The surface that the binder covers on this bacterial SprT-like domain-containing protein is mostly one helical stretch, together with the loop that follows it and a small patch from earlier in the chain. The binder is a 64-residue minibinder with three helices.

Target sequence: MGNFKRMMETSFLIERIDYLQTARELIRQYGLKSKIKMGRGKDFGEYVPETDTVTIRPSYPNVKEFLMTVLHEIGHALDAKRLGVRKYIKKYTQAGTMAAYDGLDPHDDNKWEEKAERFAKKELSKWM

Starting binder sequence: MSMTKKEIKKEIKKINKEIDEALEKGKSSNEILGIYMDRVKKLPFGSSGSKREVKKLMKEVFDE

The two are predicted to dock like this:
Amino acid sequence: MGNFKRMMETSFLIERIDYLQTARELIRQYGLKSKIKMGRGKDFGEYVPETDTVTIRPSYPNVKEFLMTVLHEIGHALDAKRLGVRKYIKKYTQAGTMAAYDGLDPHDDNKWEEKAERFAKKELSKWM
Amino acid sequence: MSMTKKEIKKEIKKINKEIDEALEKGKSSNEILGIYMDRVKKLPFGSSGSKREVKKLMKEVFDE
């Protein structure tokens, strides 16, 4: 944790950050072996439980948005690890079905997305 | 059309079993969500009161 925080501070000072390597190190710090890849989508990040893969973007508006994005996806990966992939997919899609049944969005109004966001918010200060 | 609470729960459990089979066959998360949505919209309720009861029963089954 101390070495990571110093690395982030140094990268900020020289206005350069290796997002891919930094995300990989964050994933490792949480005891995960999830794959990391660069995507081109409009979303800041994505977790795919089927392949245990976190996708990030080539750039972010600032370091906070990058960290929140990766920590959010780590939250999903930790839940999938704890429950097992099949059970996580089932529970996630059940929550999405509940949201959609109410006329809400199965992703944006999904309790598992809220949980991942709460995880990211709670953990953020450890890395900034 | 009206079904008892017990009958509705039984249908929701059948949907869950169908989903377990789909997961075993390697269906994606999006495909699984699609199956849930298609099946739950066919549960036999058109009123907001009936819809509220179905939602409560779904939550009970899903939380088991």

All structures and effects described here come from computation, not experiment. Each design is made from the best one so far, called the working design, and compared with it. Target residues are always identified as such; all others belong to the binder.

Three swaps are made to the starting binder: E24R+Y36F+E64L. Tyr36, on helix 2, rests against target Thr93, Gln94 and Thr97 and hydrogen-bonds to that glutamine. Glu24 and Glu64 only graze target Arg86 and Lys91, respectively. The predicted outcome for binding is a large decline. Phe36, lacking the hydroxyl, keeps only target Thr93, while the other new residues remain peripheral. Removing negative charges near positive target side chains may also hurt, but no single swap can be blamed.

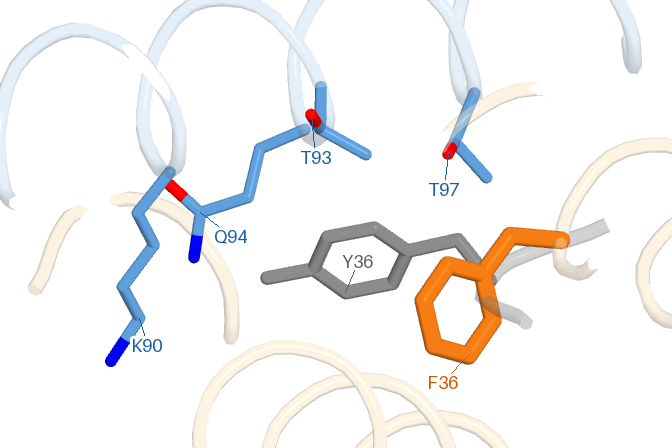
Y36F with target Lys90, Thr93, Gln94 and Thr97; in the close-ups, the old side chain is gray, the new one orange and the target's residues blue. Throughout, dashed lines are the polar contacts of just the one model drawn; only those that persist from model to model count as bonds in the text.

In T4D+L23I+K51Q, the original Thr4 makes no lasting contact, Leu23 on helix 1 lies against target Ile89 and Lys90, and Lys51 on helix 3 touches target Tyr101 and hydrogen-bonds to its backbone. The combination is a large predicted loss for binding. Ile23 and Gln51 preserve those interactions, and Ile23 adds target Arg86. Although Val40 slips off target Thr97, the contacts do not explain so large a drop.

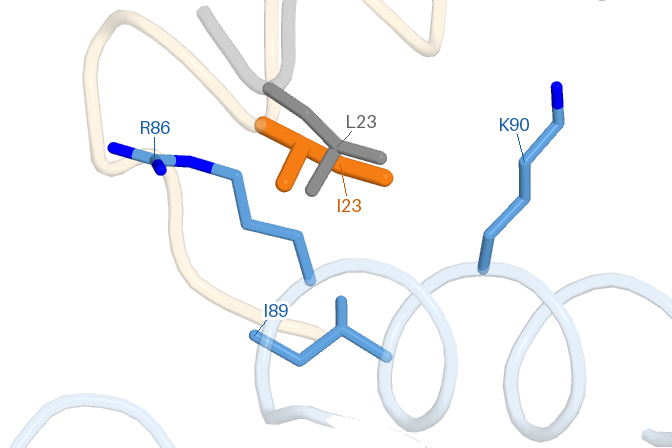
L23I with target Arg86, Ile89 and Lys90.

M58F replaces a helix 3 methionine that sits against target Met98 and Tyr101. It seems from the prediction that this swap, placed in the working design, is strongly unfavorable to binding. Phe58 has the same partners, though Asn16 no longer leans on target Lys90. A rigid ring may fit this setting less easily than a flexible chain, but the contacts say little.

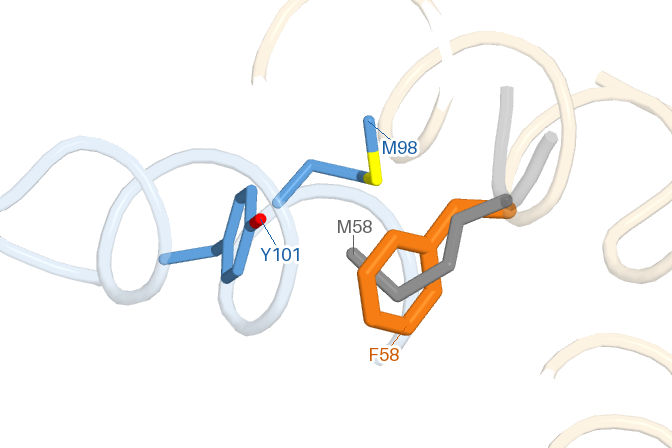
M58F with target Met98 and Tyr101.

L23I+I32Y+F62Y alters every helix. Leu23 touches target Ile89 and Lys90, and Ile32 touches target Thr93. Phe62 lies on target Gln94 and Met98, its backbone hydrogen-bonded to target Lys91. Predicted affinity for this variant goes down sharply. The binder cannot be placed reliably, so the new contacts are unknown. Crowding by either tyrosine is one possible cause.

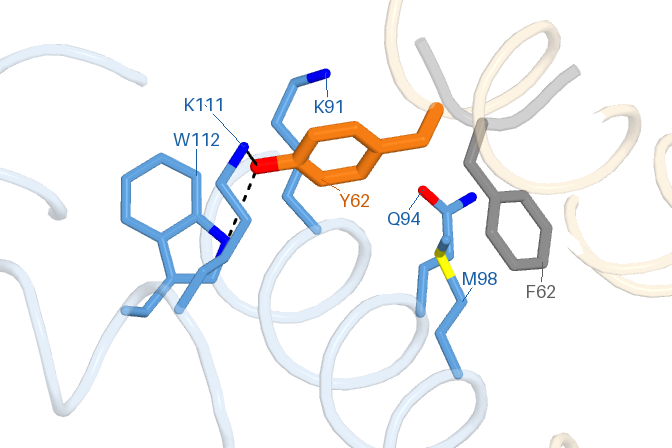
F62Y with target Lys91, Gln94, Met98, Lys111 and Trp112.

A single change is made to the binder: M58I, again at the methionine facing target Met98 and Tyr101. The computed outcome for binding is a steep decline, and no dependable bound arrangement emerges. Isoleucine is also hydrophobic, but it branches next to the backbone and has less reach, so shape probably matters here as well as greasiness.

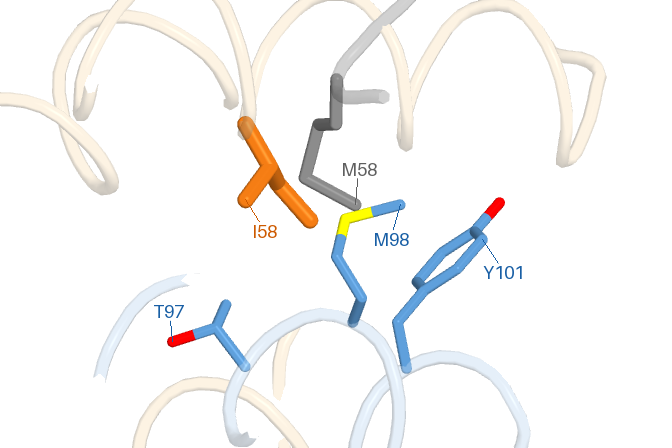
M58I with target Thr97, Met98 and Tyr101.

I32T puts a smaller, polar residue where Ile32, on helix 2, meets target Thr93. The swap is a major loss for modelled binding. Thr32 keeps that partner and Ile19 joins it, but Tyr36 loses both its packing and its hydrogen bond with target Gln94. The bulk of isoleucine may help seat this helix.

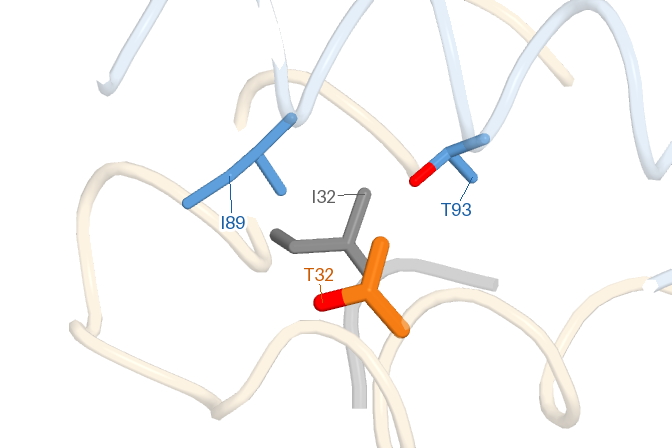
I32T with target Ile89 and Thr93.

R39G removes a helix 2 side chain that has no regular partner on the target. In the working design, it appears highly unfavorable to predicted binding. Gly39 makes no contact either, while Pro44 and Phe45 now reach target Tyr101. The effect is presumably indirect: glycine's flexibility can weaken a helix, and the arginine may support the binder's own fold.

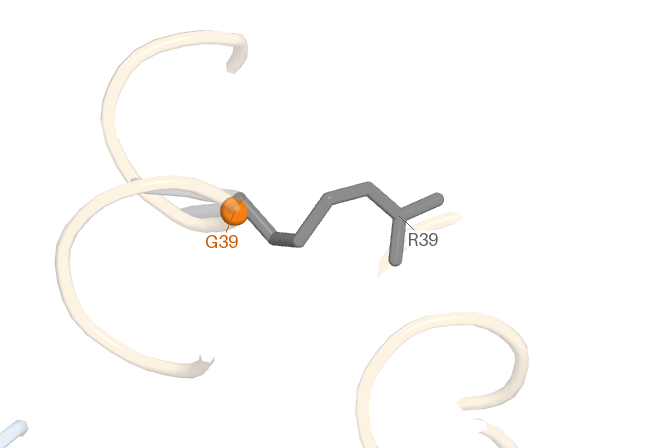
R39G, with no target residue near enough to be drawn.

E24D+L33I+F62M changes Glu24, at the fringe of target Arg86; Leu33, which rests on target Gly96 and Pro106; and Phe62, on target Gln94 and Met98. Predicted affinity falls a long way. The model finds no trustworthy placement for the binder. Each swap keeps the general chemistry while changing shape, which suggests a close fit at one or more of these sites.

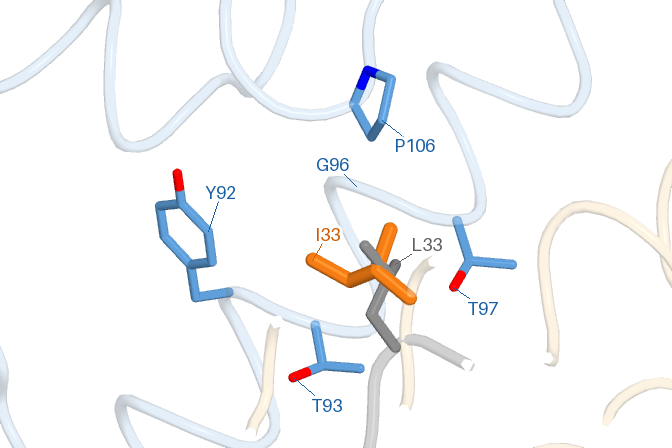
L33I with target Tyr92, Thr93, Gly96, Thr97 and Pro106.

One swap is made to the binder: F62W, enlarging the ring that covers target Gln94 and Met98. The expected outcome for binding is a large decline. Trp62 keeps both partners and adds target Thr97, but the backbone hydrogen bond to target Lys91 disappears, and Asn16 lets go of target Lys90 and Gln94. The bigger ring may push the neighboring helix out of position.

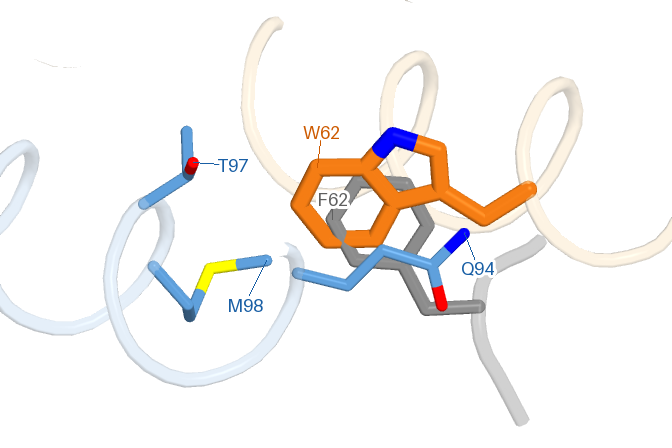
F62W with target Gln94, Thr97 and Met98.

V54F replaces a small helix 3 residue in contact with target Tyr101. It is a heavy loss for binding in the prediction. Phe54 still meets the tyrosine, as Phe45 now does, but Asn16 and Tyr36 lose their hydrogen bonds to target Gln94, and Lys55 no longer lies against target Asp102. The added bulk probably shifts the binder across the surface.

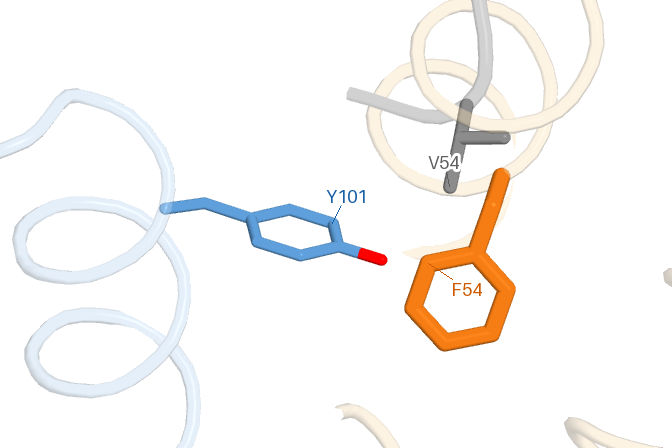
V54F with target Tyr101.

V40N introduces an amide where Val40, on helix 2, presses against target Thr97 and Tyr101. This swap seems very unfavorable to computed binding. Asn40 only brushes those residues, and both Lys55 and Met58 come off target Met98. An amide may be costly to shield from water here without a hydrogen-bonding partner.

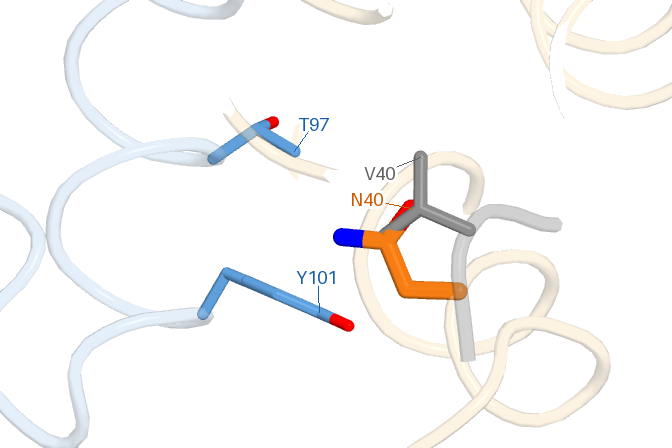
V40N with target Thr97 and Tyr101.

F62N trades the ring lying on target Gln94 and Met98 for a short polar side chain. Predicted affinity drops steeply, and the binder's position becomes uncertain. Asparagine probably cannot replace the broad nonpolar face that phenylalanine presents to the methionine.

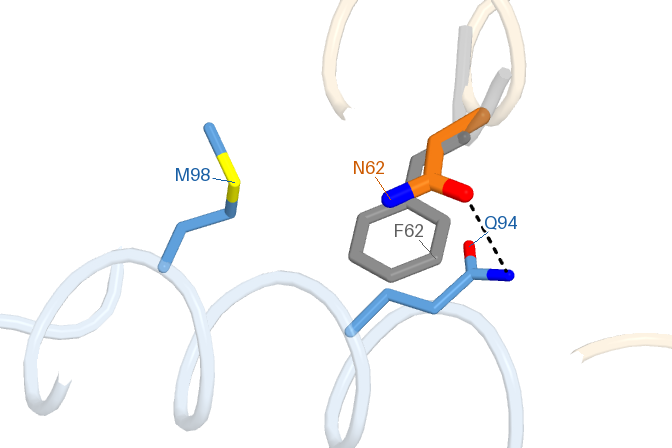
F62N with target Gln94 and Met98.

Three swaps are made along helix 2: M37S+K41R+P44A. Met37 touches target Ala100, whereas Lys41 and Pro44 have no consistent target contacts. The predicted outcome for binding is an improvement, and this becomes the working design. Ser37 now meets target Pro106, Arg41 takes over target Ala100, and Ala44 reaches target Tyr101. Ile19 settles against target Lys90 and Thr93. Tyr36 loses its hydrogen bond to target Gln94, so that bond appears dispensable. Replacing proline may let the helix end sit better, although credit cannot be divided among the swaps.

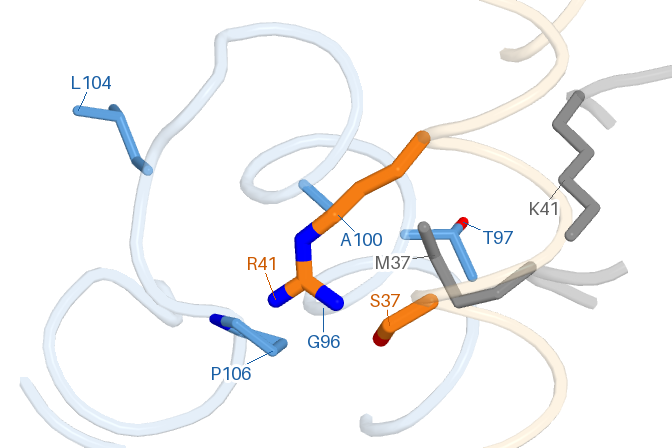
M37S and K41R with target Gly96, Thr97, Ala100, Leu104 and Pro106.

D20R+V54M+F62T changes Asp20, which forms a salt bridge with target Lys90; Val54, beside target Tyr101; and Phe62, on target Gln94 and Met98. The set is a large loss for predicted binding, and no convincing complex is found. Charge reversal opposite the lysine, a longer chain at 54 and removal of the ring could each contribute.

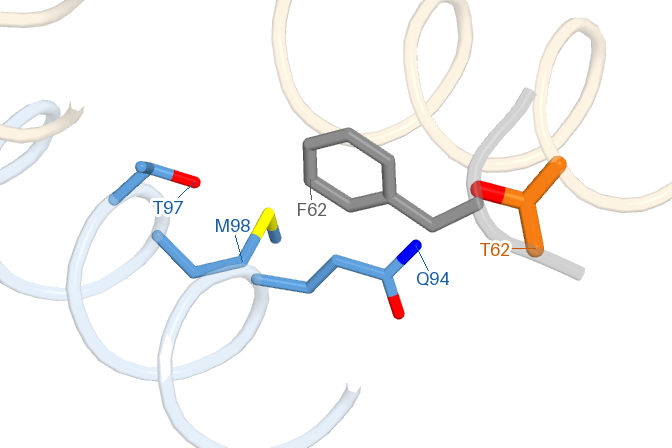
F62T, overlaid on the working design's pose, with target Gln94, Thr97 and Met98.

F62K places a charged chain where Phe62 contacts target Gln94 and Met98. In the model, it seems strongly unfavorable to binding. Again the binder has no well-defined placement. Lysine offers no flat face and brings positive charge near target Lys91. Taken with tryptophan and asparagine, it suggests that this site favors both the size and the nonpolar character of phenylalanine.

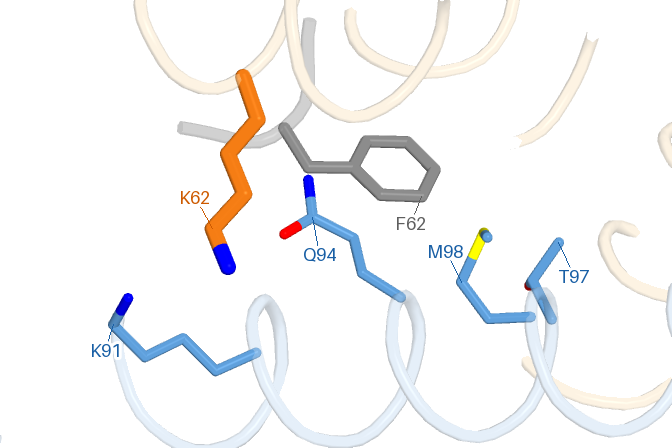
F62K with target Lys91, Gln94, Thr97 and Met98.

V40G strips away the side chain that contacts target Thr97 and Tyr101. Predicted affinity goes up, and the swap joins the working design. Gly40 itself hardly touches the target, but Tyr36 regains target Thr93 and forms a backbone hydrogen bond with target Thr97, while Leu43 reaches target Tyr101. Removing bulk probably lets helix 2 approach more closely. Asparagine, tried in the starting binder, would have offered no such room.

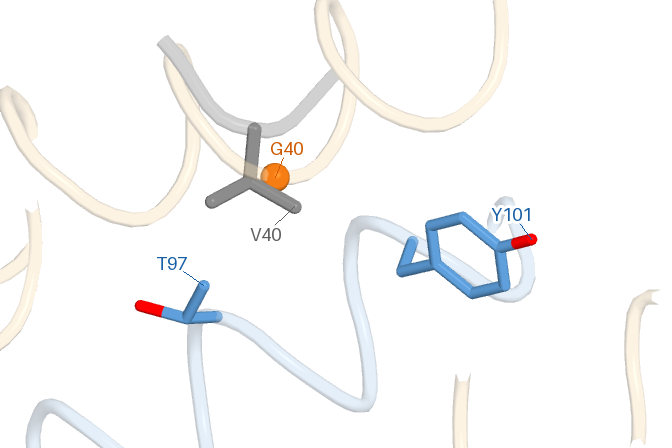
V40G with target Thr97 and Tyr101.

A combined change is made to the binder: E24D+K51Q+M58F. Glu24 by now forms a salt bridge with target Arg86, Lys51 touches target Tyr101, and Met58 touches target Met98 and Tyr101. The predicted outcome for binding is essentially no change, so the working design stays. The new residues keep those interactions and Phe58 adds target Thr97, but Lys55 loses its packing against target Tyr101 and Asp102. Since M58F alone fared badly earlier, its effect seems to depend on the surrounding sequence.

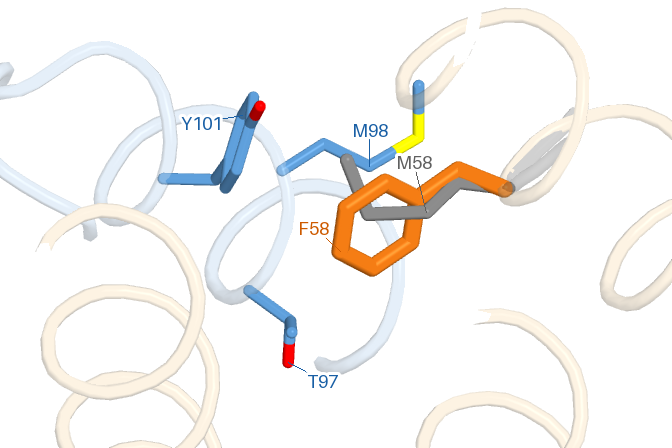
M58F with target Thr97, Met98 and Tyr101.

The best design overall carries M37S+V40G+K41R+P44A. It is predicted to bind far better than the starting binder, and its interface is modelled with confidence.

Final binder sequence: MSMTKKEIKKEIKKINKEIDEALEKGKSSNEILGIYSDRGRKLAFGSSGSKREVKKLMKEVFDE

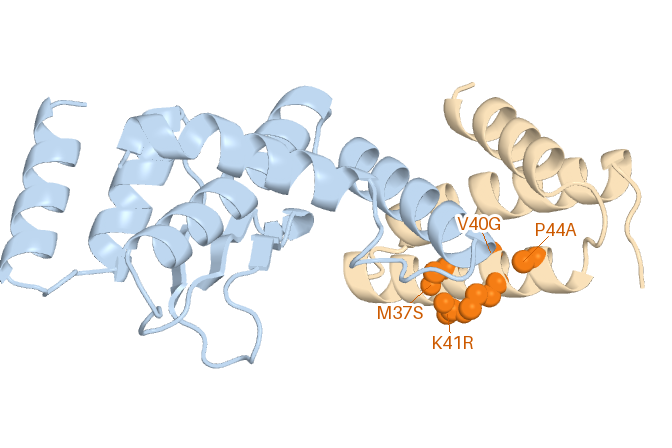
The final complex, with the target in pale blue, the binder in pale orange and side chains that differ from the start as orange spheres.

The predictions favor a binder that lays closely fitting nonpolar side chains along the target's helix. Phe62 covers target Gln94 and Met98, and every design replacing it scores poorly. Methionine at 58 and a compact valine at 54 suit target Tyr101, which Leu43, Ala44, Lys51 and Lys55 also surround. Ile19, Leu23, Ile32 and Tyr36 cover the stretch from target Ile89 to Thr93, and Leu33 meets target Pro106. On helix 2, the favored arrangement has glycine at 40, along with Ser37, Arg41 and Ala44, which were tested only as a group.

Around this core, the best model pairs opposite charges: Asp20 with target Lys90, Glu24 with target Arg86, Asp63 with target Lys91, and Lys55 with target Asp102. Asn16 and Ser29 hydrogen-bond to target Gln94 and Glu50, respectively. None of these polar residues was swapped alone, so their individual worth is uncertain. The predictions argue against a larger or polar residue at 62, a ring at 54, isoleucine at 58, threonine at 32 and asparagine at 40. They also disfavor glycine at 39, right beside the position where it helps.